Substitutions in a minibinder against the Nonlabens viral A-type inclusion protein

The starting design is a helical minibinder of 94 residues, modeled against a largely helical surface of the viral A-type inclusion protein from Nonlabens. All structures are computed, and the effects on binding are estimates drawn from them that have not been tested by experiment.

Target sequence: MKKTLYLIAIALFTLIACKNDPTPEEVALQIQMESYDLLKSEAMKVHDEIMPKMGVLMELKGELVANENDNELSEIATAAENLKASHDAMMSWMQDYSEKFPYGEPTPETKEALDEKLPILEQEVKEIVQLKDRTMLAIENAQELLKK

Starting design: SKLKEEDLDPQVKFFYDHAMHLASYIAKKGPEKAKEDVEQALKMFRFLVEVFPLDITEFIIEEVLKKTGNKVPELVEFYKKFKKLKEEREKESQ

Predicted structure:
């Protein structure tokens, strides 16, 4: 039973490969489509890591302004500006991403569409990763100033 | 709307989560101190109307209104205009 099933599986795989061997162009297309799906998944994963911090950004900014003292005005102003900039950059990224990759749009299935969209999507992922790092640093700096 | 948070497509969840954080901040500060956050919410709503199905946009706006207790006039006014728009588009689809 087990040996027979194994042999049947090998035979079916061999028959499929002989009948429907993909061309190099079809293999490259499949790789592009898989890369597209992985990059969208990465963008969503990084977004989910930042999203809980959005309220924290605005709350820390409010606390910095409320606890301002004359001896630290420039450091406090810079920290508050960085928190706002991170919050605004997240808003801009989400809107820009949704314009370029509309909700409900399926994965492109042509080389021409993927050649156009993959570099754009790669840039979007790079930007959200950089935004995560910037956001965490802005939060850490604000929290250190508030301890004083 | 019959939509629930747990059933949202991840791309819709982007905007739902952000909208809820804005709404929470508006509720905490009060609308007079949260004018910038209210403007951000209105900008988001205008964007959502353009890029999402109106049922999804409706769900998000209604959740923001609930979270802010219907106490932010600019958001309530937007919702009223939105409902008229949605009604008109539904008639055109028939």
């Amino acid at each position: 039973m087990k040996k027979t099933l194994y042999l049947i599986a090998i035979a079916l795989f061999t028959l499929i490969a002989c009948k429907n061997d993909p061309t190099p162009e079809e293999v490259a297309l499949q790789i592009q489509m898989e890369s597209y799906d992985l990059l969208k998944s990465e963008a969503m994963k990084v977004h989910d890591e930042i999203m809980p911090k959005m309220g924290v950004l605005m709350e820390l900014k409010g606390e910095l302004v409320a606890n301002e003292n004359d001896n630290e005005l420039s450091e406090i102003a810079t920290a508050a500006e960085n928190l706002k900039a991170s919050h605004d950059a997240m808003m801009s990224w989400m809107q820009d991403y949704s314009e370029k990759f509309p909700y409900g749009e399926p994965t492109p299935e042509t080389k021409e569409a993927l050649d156009e969209k993959l570099p754009i999507l790669e840039q979007e992922v790079k930007e959200i990763v950089q935004l995560k790092d910037r956001t965490m640093l802005a939060i850490e700096n604000a929290q250190e100033l508030l301890k004083k | 709307s019959k939509l629930k948070e747990e059933d949202l497509d991840p791309q819709v969840k982007f905007f739902y989560d952000h909208a809820m954080h804005l709404a929470s901040y508006i509720a905490k500060k009060g609308p007079e101190k949260a004018k910038e956050d209210v403007e951000q919410a209105l900008k988001m709503f205008r964007f959502l109307v353009e890029v999402f199905p109106l049922d999804i946009t409706e769900f998000i706006i209604e959740e923001v209104l609930k979270k802010t207790g219907n106490k932010v006039p600019e958001l309530v006014e937007f919702y009223k205009k939105f409902k008229k728009l949605k009604e008109e588009r539904e008639k055109e689809s028939q």

The binder's first helix supplies much of the interface. Its Pro10 lies against target Met44, Phe14 against target His47 and Met94, and Phe15 against target Met94, Gln95 and Ser98. Binder Asp17 and His18 meet target Met51, and His18 also reaches target Met91. From the second helix, binder Met44 touches target Met91, and Phe47 covers target Gln95, Ser98 and Glu99. Tyr103, in a target loop, is surrounded by binder Asp9, Gln11, Val12, Phe52, Pro53 and Ile56, and Gln11 also hydrogen bonds to the backbone of target Phe101. Each design is made from and compared with the template, the best design up to that point.

With V51N, predicted binding is much stronger than for the starting design. Neither valine nor asparagine at this second-helix position keeps a stable contact with the target. Elsewhere, binder His21 now lies against target Met54 and His87 and hydrogen bonds to the latter. The benefit may therefore be indirect, although the contacts do not show how it arises. This design becomes the template.

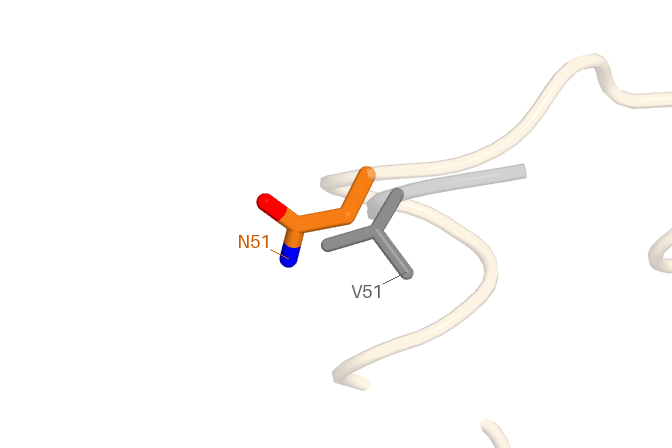
V51N is shown with the old side chain in gray and the new in orange; target residues, blue in other close-ups, are too distant to be drawn. Dashes in these pictures mark polar contacts in a single prediction; the text goes by what most predictions agree on, which may be fewer bonds.

Adding D37Q gives a design that is expected to be a stronger binder. In the second helix, Asp37 only grazes target His87, and the neutral, longer Gln37 only grazes target Met58. Such marginal contacts do not explain the gain. The template now carries V51N + D37Q.

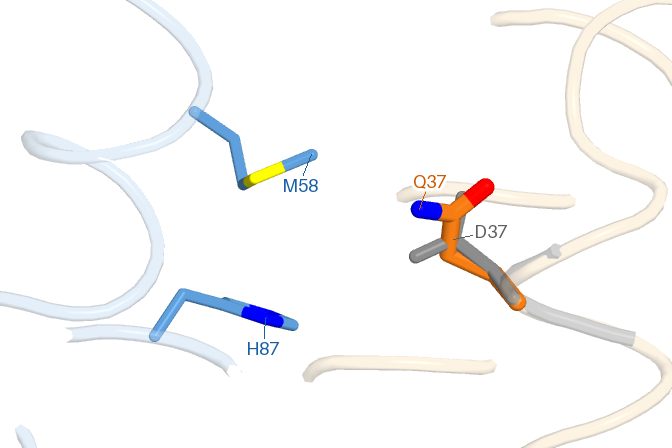
D37Q is shown with target Met58 and His87.

For Q11I + E36D, predicted binding is much weaker. In the template, binder Gln11 hydrogen bonds to target Ser98 and the Phe101 backbone while resting on Tyr103. Isoleucine touches target Tyr97, Ser98 and Tyr103, but its side chain cannot form hydrogen bonds. In the second helix, shortening Glu36 to aspartate removes both a salt bridge with target Lys84 and a close approach to the similarly charged target Asp88. Either substitution could account for the decline, and neither is kept.

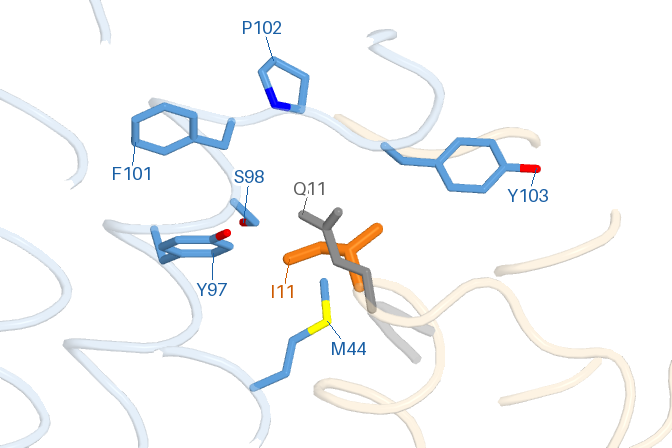
Q11I is shown with target Tyr97, Ser98, Phe101 and Tyr103.

The F14G design is expected to be a much weaker binder. The template's Phe14 sits among target Met44, His47, Trp93, Met94 and Tyr97, whereas glycine only brushes Met51. The binder shifts and picks up other contacts, including a hydrogen bond from its Asp9 to target Tyr103, but its Gln11 loses the bonds to target Ser98 and Phe101. A substantial side chain at position 14 probably helps hold the first helix in place.

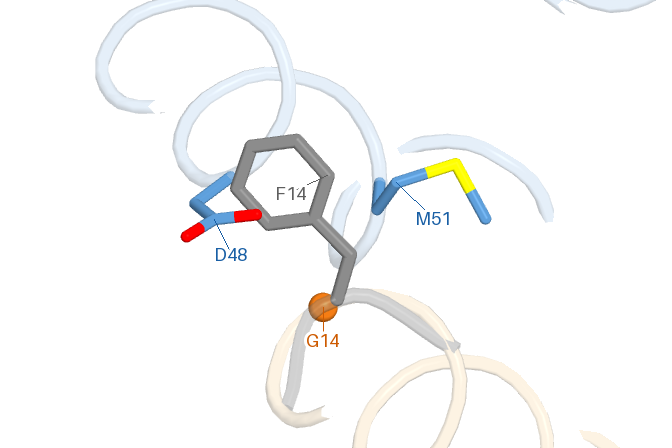
F14G is shown with target Asp48 and Met51, the old binder overlaid on the new pose.

F14Y + K43R makes predicted binding weaker. Binder Tyr14 keeps the contacts of phenylalanine and adds a hydrogen bond to the backbone of target Met44. In the second helix, Lys43 has a glancing contact with target Gln95 that arginine does not maintain. Placing a hydroxyl among mostly nonpolar neighbors may cost more than the new bond returns, but its effect cannot be separated from that of K43R. The template is unchanged.

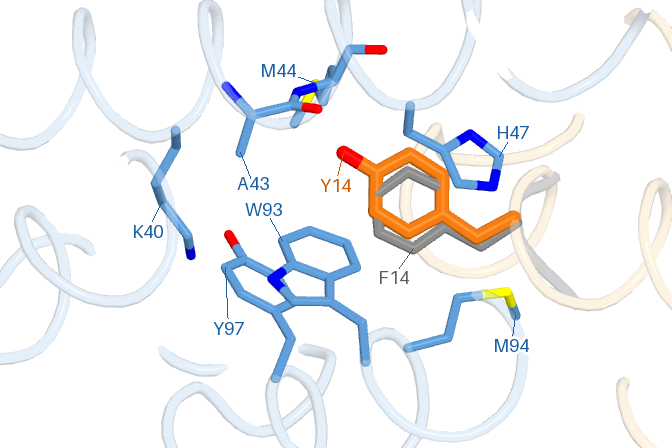
F14Y is shown with target Met44, His47, Trp93, Met94 and Tyr97.

Q11G leads to much weaker predicted binding. Glycine gives up the hydrogen bonds to target Ser98 and Phe101 along with the contact on Tyr103. Binder Glu36 no longer lies close to target Asp88, but this does not compensate. Made alone, the substitution shows that position 11 matters, probably because glutamine ties the first helix to the target loop, and perhaps also because glycine destabilizes helices.

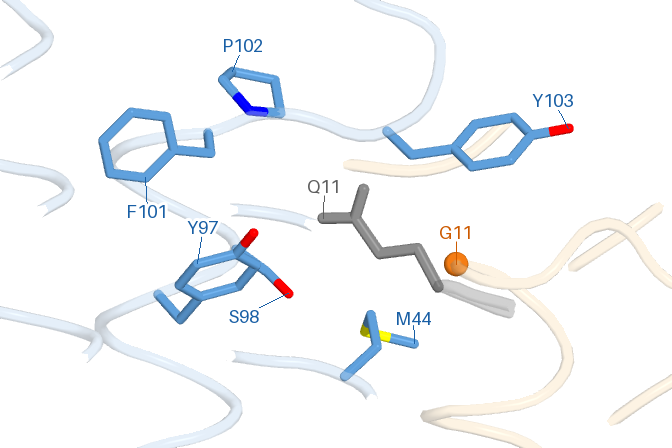
Q11G is shown with target Ser98, Phe101 and Tyr103.

E36W leaves predicted binding about the same. Glutamate's attraction to target Lys84 and repulsion from Asp88 give way to an indole that spreads over target Met58, Lys61, Lys84, His87 and Asp88 and hydrogen bonds to Asp88. Binder His18 switches its hydrogen bond from target His47 to His87, while binder His21 loses its own bond to His87. Gains and losses appear to cancel despite the broader contact, and the template keeps Glu36.

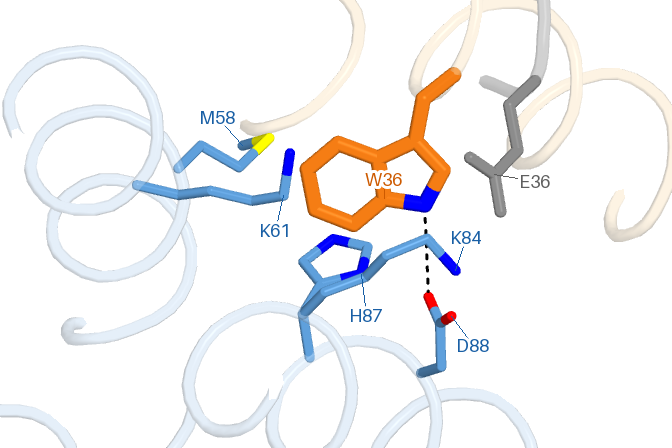
E36W is shown with target Met58, Lys61, Lys84, His87 and Asp88.

With D17K, the design is expected to be a much weaker binder. Asp17, in the first helix, lies near the negative charge of target Asp48, so a charge reversal might seem helpful. Lysine, however, forms no salt bridge and simply rests on target Met51, as aspartate does. Meanwhile, binder Phe14 loses contact with target Met44, Trp93 and Tyr97. This disturbed packing plausibly outweighs any relief of repulsion.

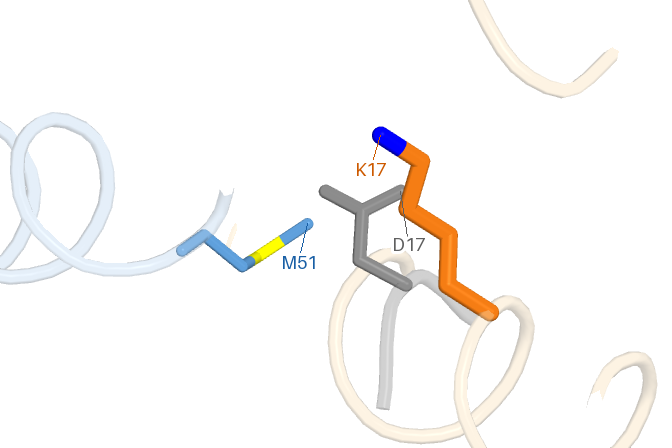
D17K is shown beside target Met51.

Predicted binding for F14W is essentially level with that of the template. Tryptophan meets the same target residues as phenylalanine and adds hydrogen bonds to target His47 and Asp48, and binder Asp17 no longer sits close to Asp48. The site evidently has room for a larger ring, but the added bonds may only repay the cost of taking polar groups out of water. Phe14 stays in the template.

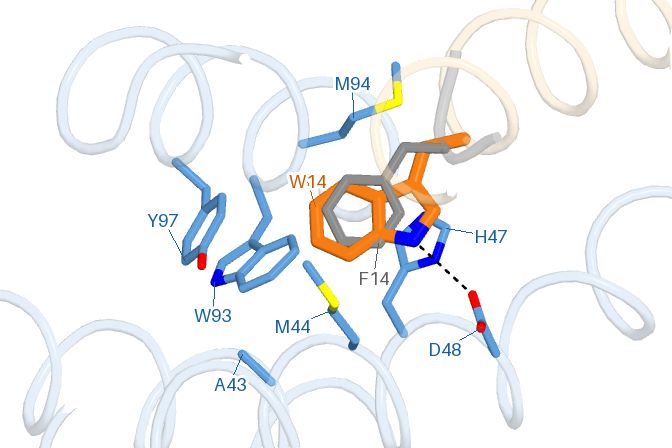
F14W is shown with target Met44, His47, Asp48, Trp93, Met94 and Tyr97.

H18L yields weaker predicted binding. From the first helix, His18 hydrogen bonds to target His47 and nestles among target Met51, Met90, Met91 and Met94. Leucine retains only the contacts with Met91 and Met94. Although a methionine-rich patch might seem to suit an aliphatic residue, the imidazole appears to fit better by combining wider packing with a polar link.

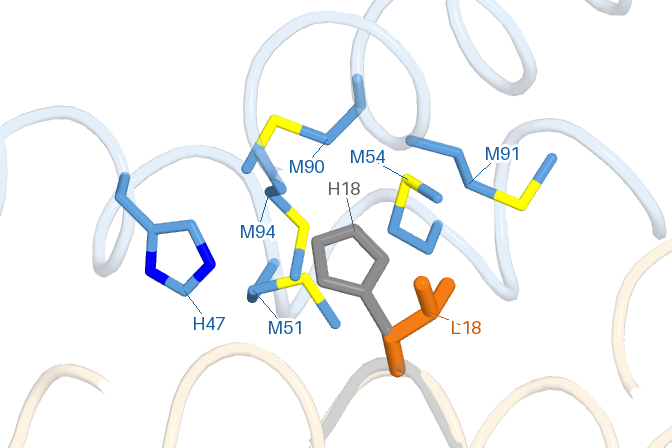
H18L is shown with target His47, Met51, Met90, Met91 and Met94.

The design carrying Y25V is expected to be a much weaker binder. Tyr25, further along the first helix, rests on target Met58, whereas the short valine has no lasting target contact. The binder changes position, and its Phe14 leaves target Met44, Trp93 and Tyr97 for Met51 and Met91. This suggests that the tyrosine steadies the placement of the whole helix.

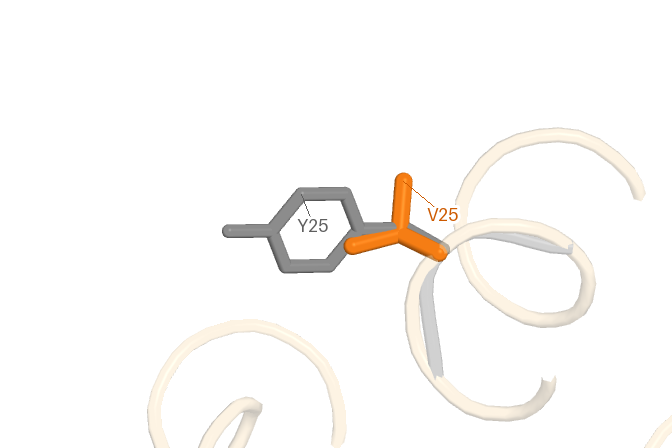
Y25V is shown with the old binder overlaid on the new pose and no target residue near enough to draw.

For E36W + F47N, predicted binding is much weaker. In the template, Glu36 pairs with target Lys84, and Phe47 lies across target Gln95, Ser98 and Glu99. The variant cannot be placed reliably on the target, so its contacts are unknown. Because E36W alone makes little difference, the likely cause is the smaller, nonaromatic asparagine at binder position 47, by itself or in combination with the tryptophan.

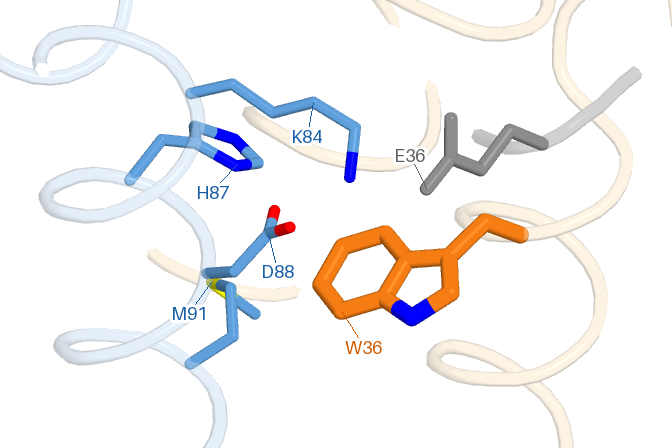
E36W is shown with target Lys84, His87, Asp88 and Met91.

Q11F is expected to make a much weaker binder. Phenylalanine cannot reproduce glutamine's hydrogen bonds to target Ser98 and Phe101, and it may be too bulky for the space beside Tyr103. The model gives no dependable arrangement in which to check this. Together with Q11G, the result suggests that position 11 favors a polar side chain of moderate size.

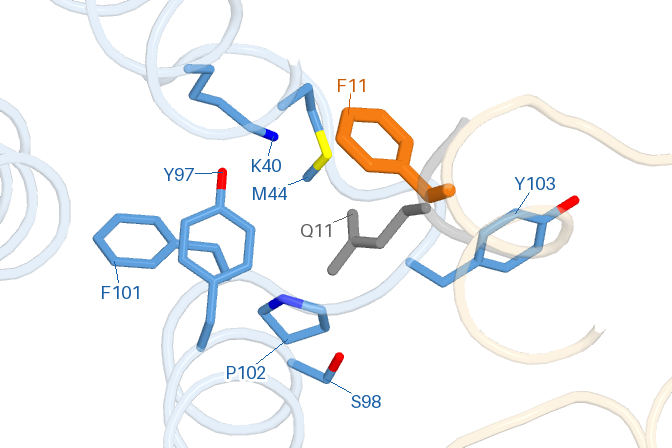
Q11F is shown with target Tyr97, Ser98, Phe101 and Tyr103.

Under F15N, predicted binding is much weaker. The ring of binder Phe15 spans target Met94, Gln95 and Ser98, but asparagine reaches only Met94. Its neighbors in the first helix are affected too: Gln11 loses its hydrogen bond to target Ser98, and Phe14 its contact with target Met44. A broad nonpolar face here seems to support the surrounding interface.

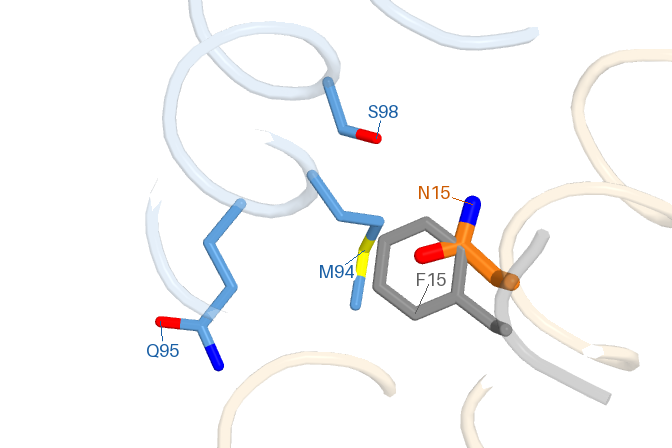
F15N is shown with target Met94, Gln95 and Ser98.

The H21R + F52T design is expected to be a much weaker binder. In the template, first-helix His21 touches target Met54 and hydrogen bonds to target His87, while Phe52, in a binder loop, lies against target Tyr103. No trustworthy pose emerges for the variant. A long cation may suit the first site poorly, and threonine may leave Tyr103 less covered, but the two effects cannot be told apart.

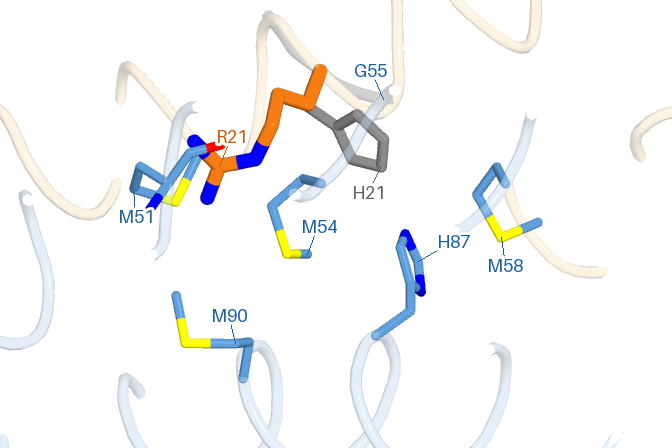
H21R is shown with target Met54, Met58 and His87, the variant overlaid on the earlier design's pose.

L22V results in weaker predicted binding. Both leucine and valine at this first-helix position touch target Met91, and binder Met44 even gains contacts with target Met91 and Met94. The contacts therefore do not explain the loss. One possibility is that the shorter, beta-branched valine is less well suited to the helix.

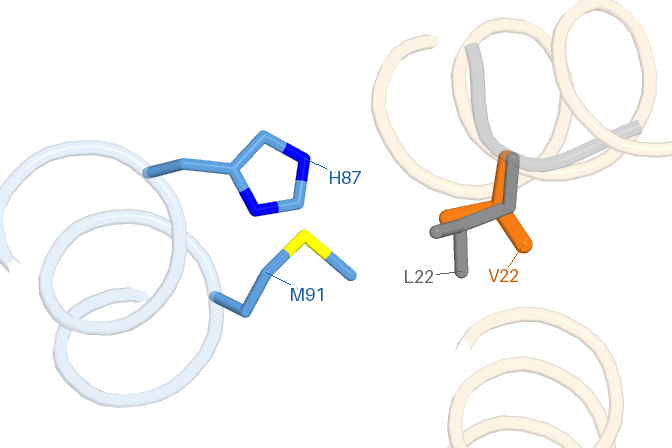
L22V is shown with target His87 and Met91.

With F52W, predicted binding is weaker. Tryptophan lies against target Tyr103 just as phenylalanine does, and binder His18 gains packing against target His47. These contacts offer no clear cause, though the larger ring may be harder to accommodate among the binder residues clustered around Tyr103. The template still carries only V51N + D37Q.

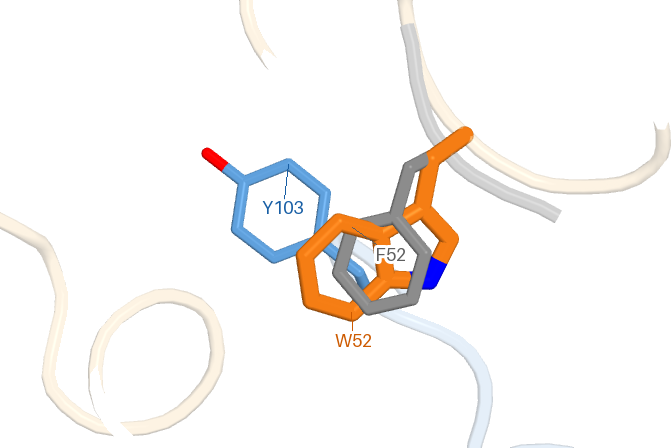
F52W is shown beside target Tyr103.

F14R + F47H gives a design that is expected to be a stronger binder. Binder Arg14 gives up target Trp93 and Tyr97, but still lies along target Met44, His47 and Met94 and forms a salt bridge with Asp48. Binder Asp17 is no longer close to that negative charge. In the second helix, the binder's new His47 keeps a ring against target Gln95 and Glu99 and hydrogen bonds to Ser98, while binder Gln11 loses its bond to that serine. Both substitutions retain packing while adding a polar interaction, which may explain the gain, but neither is tested alone. Both are carried forward.

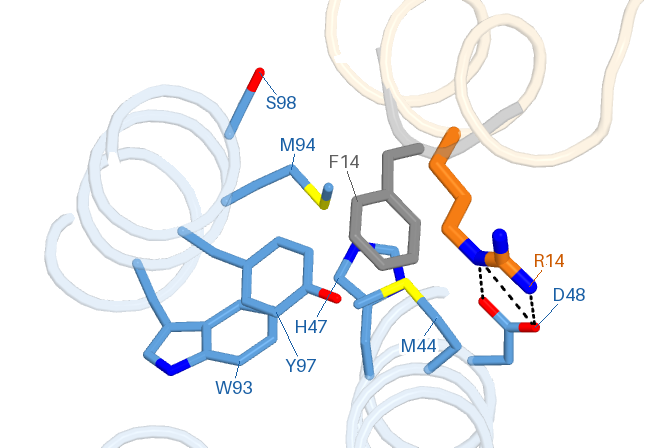
F14R is shown with target Met44, His47, Asp48 and Met94.

The best design overall combines F14R + D37Q + F47H + V51N. Its modeled interface is confident, and its predicted binding is much stronger than that of the starting design.

Final design: SKLKEEDLDPQVKRFYDHAMHLASYIAKKGPEKAKEQVEQALKMFRHLVENFPLDITEFIIEEVLKKTGNKVPELVEFYKKFKKLKEEREKESQ

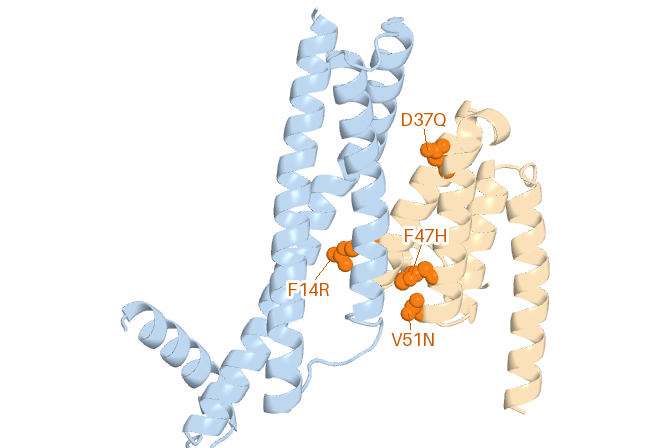
The final complex is shown with the target in pale blue, the binder in pale orange and the side chains that differ from the start as orange spheres.

For this target, the predictions favor a binder whose first helix covers the methionine-rich surface and meets the polar groups within it. That helix does best with glutamine at 11 beside target Tyr103, phenylalanine at 15, histidines at 18 and 21 bonded to target His47 and His87, leucine at 22, and tyrosine at 25 on target Met58. Binder position 14 needs a large side chain: phenylalanine and tryptophan are comparable, and arginine reaching target Asp48 is favored when paired with histidine at binder position 47. Elsewhere on the binder, the predictions favor phenylalanine at 52 against target Tyr103, along with Asn51 and Gln37, which make little direct contact. Position 36 accepts glutamate or tryptophan.

The predictions disfavor glycine at binder positions 11 and 14, phenylalanine at 11, asparagine at 15 and probably at 47, lysine at 17, leucine at 18, valine at 22 and 25, and tryptophan at 52. Extra bulk or an extra hydrogen bond is no assurance of stronger predicted binding, and substitutions that unseat the first helix are best avoided.